# A minibinder for the Phycisphaerae ribonuclease P protein component

Target, the ribonuclease P protein component from Phycisphaerae: MNHVMKASNRFGFPRARRILRPAEFVRVYDNGYSVRRGPLLVHALGSCATTRLGLSVPRKVGNAVIRNRVKRRLRDAFRRLQHDLPAGYDLVVTVRPHEPMTQDRYDQALRDAAEALHARWTANAPATNS

Starting binder: MSREEKELREFLREIAEEIKEYVKGRPDLSEEEKFDLIWNLFLNGAESDAGFKDDEKTEELIEEFAREVLKELQ

The two are predicted to dock like this:
């Protein structure tokens, strides 16, 4: 494995699909709509760019091994979802303490959350001239 | 100190001020909640922006920096 892949590709998608800086995370927390689906609290902020993912898996979810496994499964869930939304969002997924789930359960929870958030954003869009 | 550790310290130093400024604006949070938020923001940046693995060494440095930021807010 070369050093570029070790640093960048360990998370399964390019930097352009990741929320990077603390300020970007907090902008989504402060300005996005949120929903809860299973162990996931998901914030979405509308964006004119392609959808990006930020993950926040707090210490109380488990040790580093457990948290890294959850992150990997959520990155995989995002890879399956990312082309299915009709608009771009910055999505921050915050994970609550929970019993480990199957990949399919993470896929469904993330998809359900993202679709609900998209509906919230479209319901709140201006109706005039649009 | 290893080259990787030096790079991580430099990155954490770089983002510490923006984390501190955000948490300073959150007087509603308890000290424990502030620590958790600071720790998560450091880790999120270290992984997403800088590409550091979430491992024991990384978490030790993040804990050190998070405690210092919290101390500076008091």
């Amino acid at each position: 494995m070369n050093h570029v892949m070790k640093a960048s590709n360990r998370f399964g998608f390019p930097r352009a699909r990741r929320i990077l800086r603390p300020a970007e995370f907090v902008r989504v927390y402060d300005n996005g709509y949120s929903v809860r689906r299973g162990p996931l609290l998901v914030h979405a902020l509308g964006s004119c760019a392609t959808t990006r993912l930020g993950l926040s898996v707090p210490r109380k979810v488990g040790n580093a091994v457990i948290r890294n496994r959850v992150k990997r499964r959520l990155r995989d869930a995002f890879r399956r979802l990312q082309h299915d939304l009709p608009a771009g969002y910055d999505l921050v997924v915050t994970v609550r303490p929970h019993e480990p789930m199957t990949q399919d359960r993470y896929d469904q929870a993330l998809r359900d959350a993202a679709e609900a958030l998209h509906a919230r954003w479209t319901a709140n869009a201006p109706a005039t001239n649009s | 100190m290893s080259r990787e550790e030096k790079e991580l310290r430099e990155f954490l130093r770089e983002i510490a001020e923006e984390i501190k400024e955000y948490v300073k604006g959150r007087p509603d949070l308890s000290e424990e909640e502030k620590f958790d938020l600071i720790w998560n923001l450091f880790l999120n940046g270290a992984e997403s922006d800088a590409g550091f693995k979430d491992d024991e060494k990384t978490e030790e440095l993040i804990e050190e920096f998070a405690r210092e930021v919290l101390k500076e807010l008091q």

All the structures and binding effects here are computed predictions, which only experiments could confirm.

## Around the target's P22 and R67

The first substitution, I15L in the binder's first helix, made predicted binding much worse than that of the starting design, our baseline. Isoleucine had rested against the target's P22, and so did leucine. The binder's E47 even picked up a salt bridge to the target's R75. The contacts did not explain the loss, though the side chain's branching may have mattered.

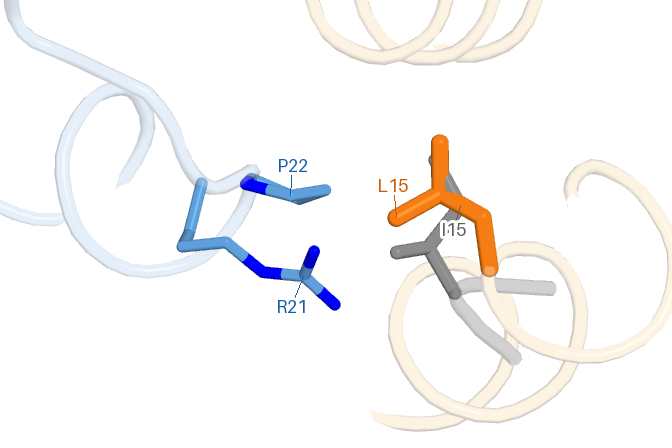
The I15L substitution beside the target's R21 and P22, with the old side chain in gray, the new one in orange and the target's residues in blue. Here and below, any dashes link polar atoms that lie close in one sampled model; the text counts only contacts that most of the models share.

For E59W, in the third helix, the predicted outcome against the baseline was a large loss. The glutamate had formed a salt bridge with the target's R67, whereas the tryptophan could not be placed reliably. Trading a negative charge for a bulky, neutral ring probably suited that arginine poorly.

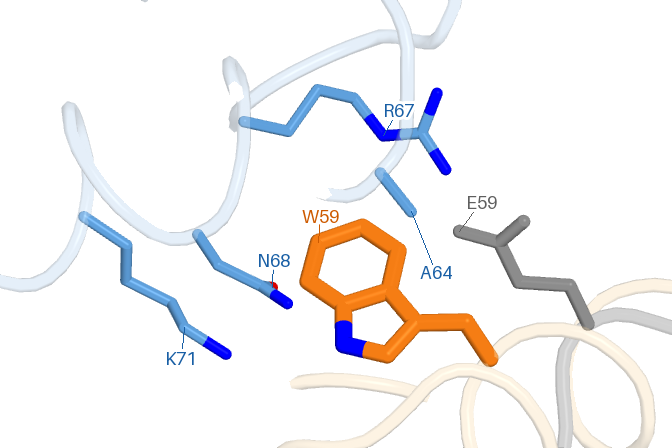
The E59W substitution with the target's A64, R67, N68 and K71.

According to the structural model, E18M with N44R decreased binding. In the first helix, the binder's E18 had paired with the target's R21, lain against P22 and hydrogen-bonded to the backbone of A23. Methionine only grazed P22. In the second helix, the binder's N44 had sat against the target's F25 and S56. Arginine reached L20, P22, F25 and G54, and hydrogen-bonded to the backbone of L55.

The binder shifted, however, and although it made new contacts elsewhere, its E47 lost a salt bridge to the target's K71. Neither substitution could be blamed alone, and the baseline stayed.

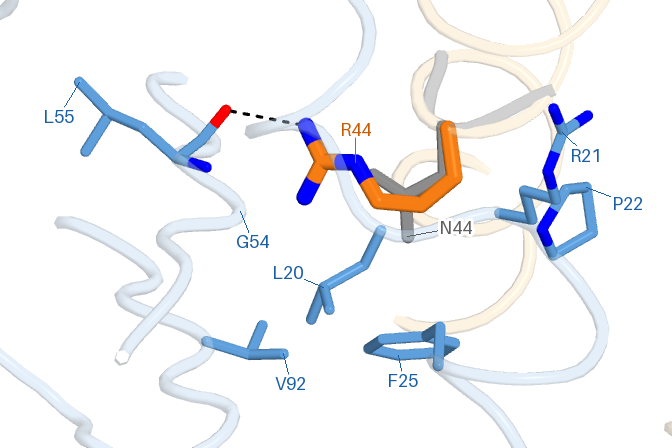
The N44R substitution, with the old binder laid onto the new pose, among target residues including L20, P22, F25, G54 and L55.

## The target's basic patches and their surroundings

The affinity prediction for D49E, in the second helix, came back essentially flat. The aspartate had formed salt bridges with the target's R15 and R21, touched L20 and hydrogen-bonded to R15 through its own backbone. Glutamate kept all of this and also leaned on R21. The extra carbon seemed tolerable with both bridges intact, but it was not carried forward.

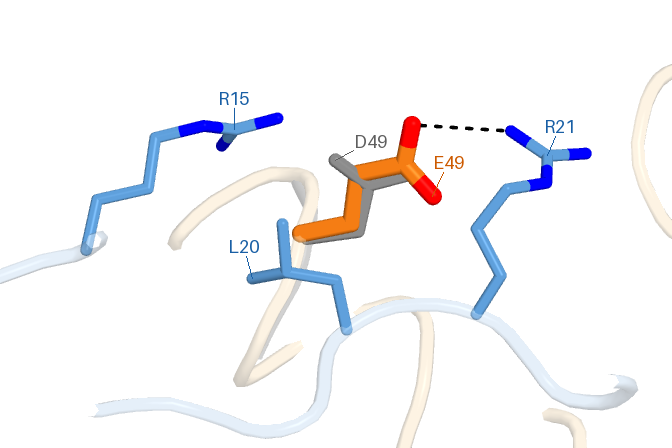
The D49E substitution with the target's R15, L20 and R21.

The variant combining E14R and D54N performed far worse than the baseline in the prediction. In the first helix, the binder's E14 had only brushed the target's R21, and arginine found no lasting partner. In the loop after the second helix, D54 had formed salt bridges with the target's R67 and K71, with a backbone hydrogen bond to N68. Asparagine, similar in size but neutral, kept just a faint touch on K71. Both substitutions made the binder less negative near basic residues, which plausibly outweighed a few new contacts elsewhere.

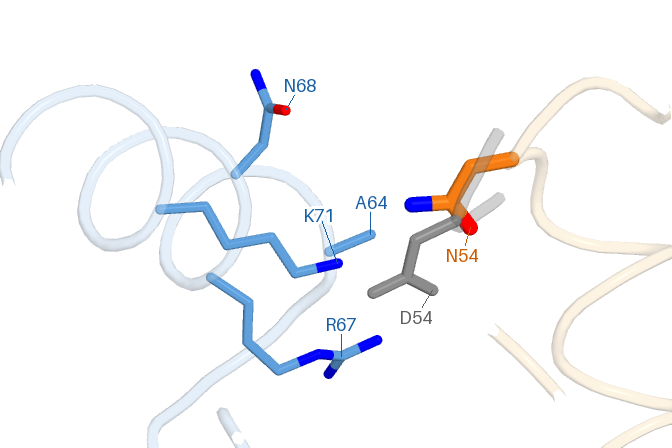
The D54N substitution with the target's A64, R67, N68 and K71.

Together, F11N and Y22I, both in the first helix, made the binder's expected binding much worse. Its F11 had scarcely met the target's R21, and asparagine held no contact. Its Y22 had lain against the target's V26 and D30 and hydrogen-bonded to D30. Isoleucine touched P22 and V26, but had no group to offer that bond. The binder's D49 also lost both salt bridges, so the damage extended beyond the substituted positions.

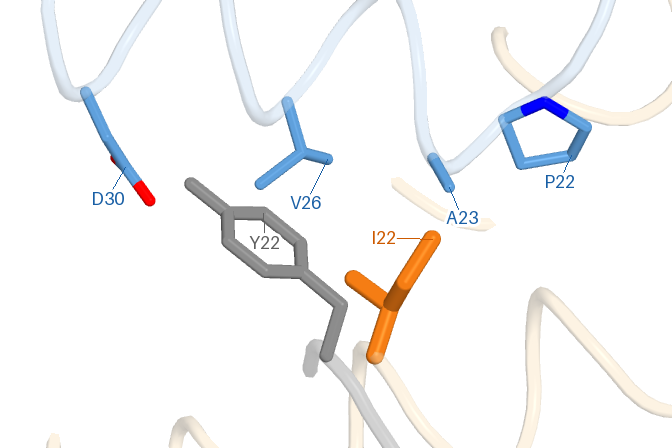
The Y22I substitution with the target's P22, A23, V26 and D30.

For D36E, in the second helix, the computed outcome was a gain. The aspartate had no stable partner on the target, while glutamate formed a salt bridge with the target's R59. Notice that the charge was unchanged: one more carbon apparently brought it within reach. This variant became the baseline.

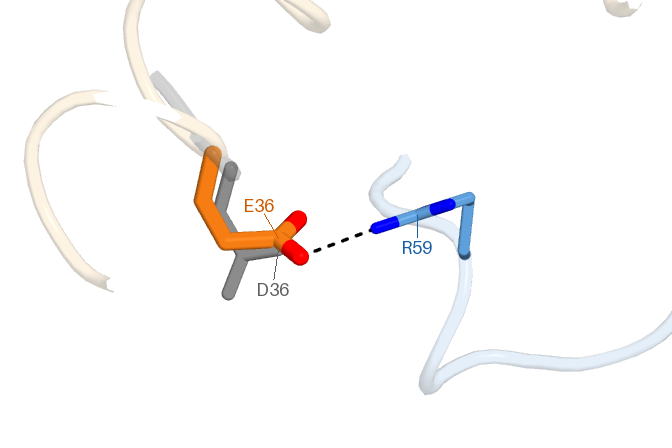
The D36E substitution with the target's R59.

In the model, D49W with D54H sharply decreased binding. Tryptophan gave up the aspartate's links to the target's R15, L20 and R21, and settled against the target's F11. Histidine touched the target's N68 and K71 and hydrogen-bonded to K71, but both of the old salt bridges at position 54 were gone. The binder moved as well, and its E18 lost the hydrogen bond to the target's A23. Ring contacts seemed a poor exchange for these charge pairs.

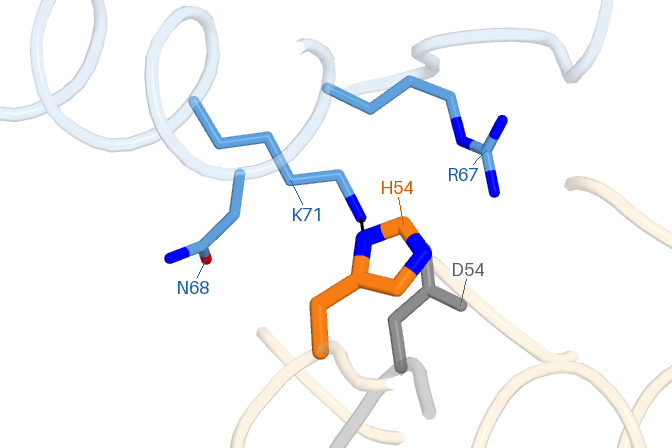
The D54H substitution with the target's R67, N68 and K71.

## The target's helix from P22 to D30

For E18A with W39F, predicted affinity was far down. Alanine kept none of the glutamate's contacts with the target's R21, P22 and A23. In the second helix, phenylalanine lay against the target's R59, as tryptophan had. Elsewhere, the binder's N44 left the target's S56, and its S48 lost a hydrogen bond to the backbone of the target's I19. Position 18 was the likelier cause, though this pair could not establish that.

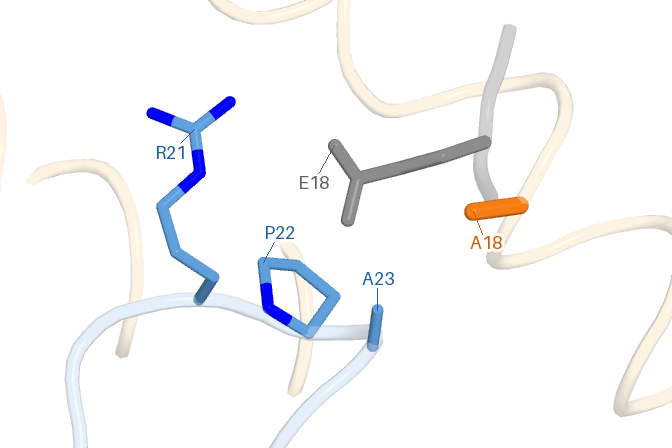
The E18A substitution with the target's R21, P22 and A23.

The Y22L variant was predicted to perform worse than the baseline. Leucine touched the target's P22, A23 and V26 but missed D30, which paired with the binder's R26 instead. The binder also lost a salt bridge between its E14 and the target's R21, along with packing by its I15 and N44. This single substitution suggested that a hydrophobic side chain alone could not replace tyrosine's reach and hydroxyl group.

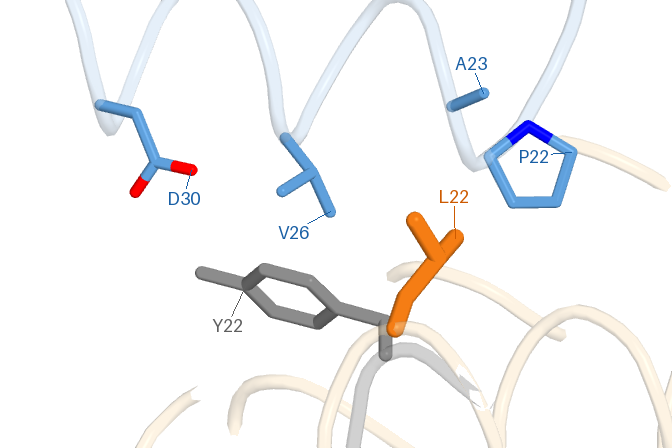
The Y22L substitution with the target's P22, A23, V26 and D30.

Combining Y22N and L41M made modelled binding much worse. Asparagine can donate hydrogen bonds, but this shorter residue touched only the target's V26 and lost D30. In the second helix, the binder's L41 had spanned the target's P22 and V26, while methionine kept only P22. Packing by the binder's I15 and N44 was again lost, so the pair seemed to loosen the fit around this patch.

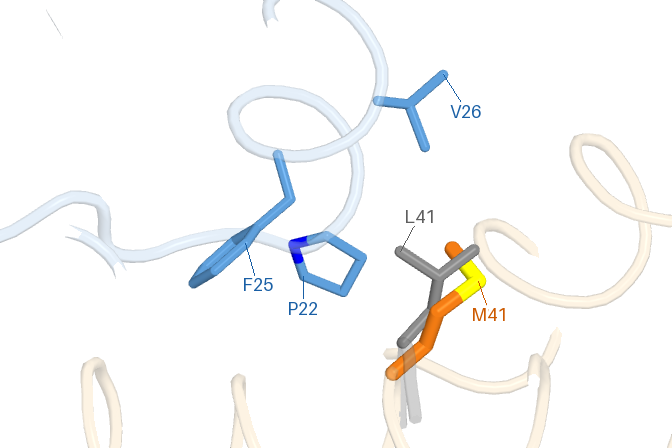
The L41M substitution with the target's P22, F25 and V26.

For L41H, the predicted outcome was a large loss. Histidine kept the target's P22 but let go of V26, and the binder shifted. Some new contacts formed, but the binder's E14, I15 and E18 lost links to the target's R21, P22 and A23, respectively. A flat, polar ring was probably a poor match for a surface of proline and valine. The D36E design remained the baseline.

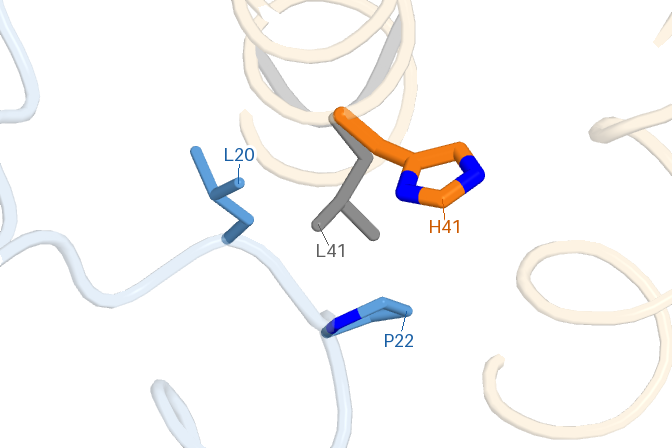
The L41H substitution, with the old binder laid onto the new pose, beside the target's L20 and P22.

## The binder's loop and third helix, and the target's R21

According to the model, K53E with E60R increased binding. The binder's K53, in the loop, had placed a positive charge close to the target's R10. Glutamate removed that pairing of like charges, although it made only glancing contact with R10. Position 60, in the third helix, had no lasting target contact before or after, and the binder's F52 newly rested against the target's H3. Relief of repulsion was a plausible explanation, but neither substitution was tested alone. Both entered the baseline, joining D36E.

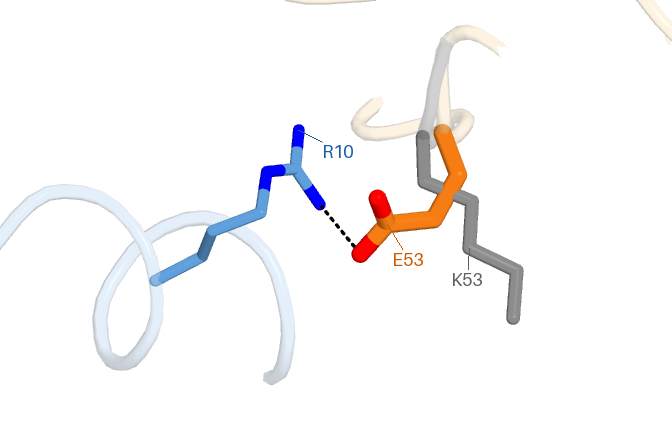
The K53E substitution with the target's R10.

With E56K, also in the third helix, computed affinity stayed about level. Neither glutamate nor lysine engaged the target consistently, which probably explained why reversing this charge mattered so little. The baseline kept glutamate.

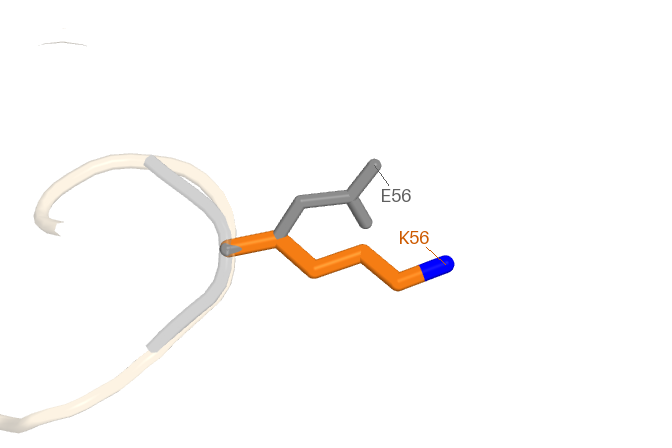
The E56K substitution, with no target residue close enough to be drawn.

The D49E variant, now built on the updated baseline, performed worse than that baseline in the prediction. Glutamate kept the salt bridge to the target's R21, the contact with L20 and the backbone hydrogen bond to R15. This time it lost the salt bridge to R15, and the binder's F52 came away from the target's H3. The longer side chain was apparently acceptable only when it could still pair with both arginines.

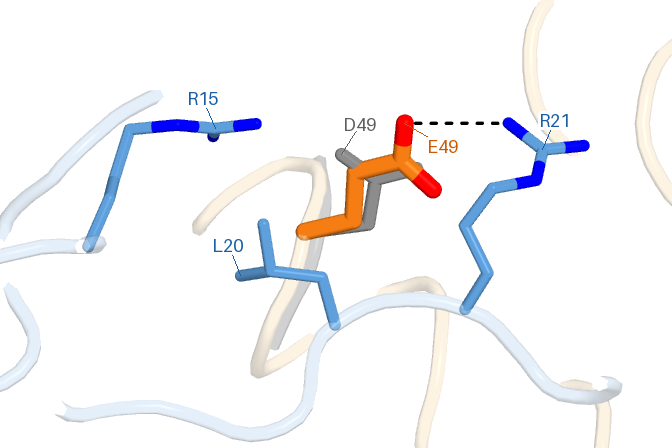
The D49E substitution with the target's R15, L20 and R21.

The E18I substitution made the binder's predicted binding worse. Isoleucine touched only the target's A23, giving up the R21 salt bridge, the P22 contact and the hydrogen bond to A23. The binder's L41 also left the target's P22, and its F52 left H3. As with methionine and alanine, a nonpolar residue seemed unable to do the glutamate's several jobs, and the baseline stood.

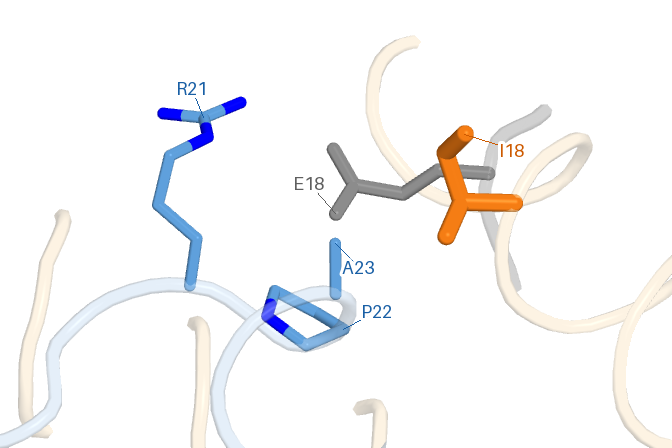
The E18I substitution with the target's R21, P22 and A23.

## The whole interface

The best design overall carried D36E, K53E and E60R. It had a confidently modelled interface and was predicted to bind better than the start.

Final binder: MSREEKELREFLREIAEEIKEYVKGRPDLSEEEKFELIWNLFLNGAESDAGFEDDEKTERLIEEFAREVLKELQ

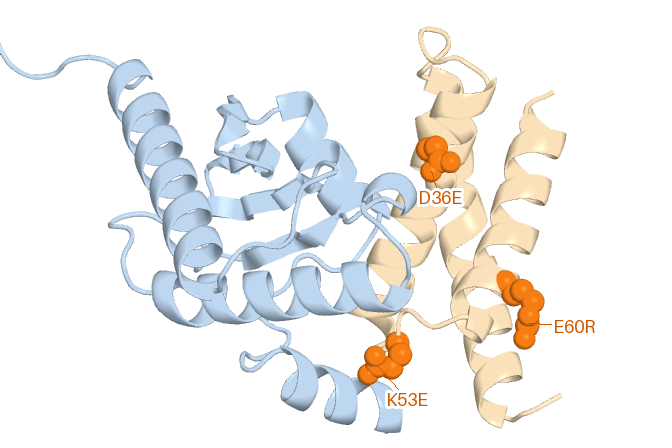
The whole final complex, with the target in pale blue, the binder in pale orange and the side chains that differ from the start as orange spheres.

So what did this target want? The predictions favored acidic side chains facing its basic ones. The binder's E18 met R21, E36 met R59, D49 met R15 and R21, D54 met R67 and K71, and E59 met R67. Length counted too, with glutamate preferred at 36 and aspartate the safer choice at 49. The binder's E47 paired with the target's K71 and R75, but was never varied.

Around the target's P22 and V26, the predictions favored a close hydrophobic fit from the binder's I15 and L41, with Y22 reaching on to hydrogen-bond to the target's D30. They argued against losing those charge pairs, shortening the tyrosine or putting a polar ring at 41, and more tentatively against a positive charge near the target's R10. Even the modest change to leucine at 15 was predicted to be costly.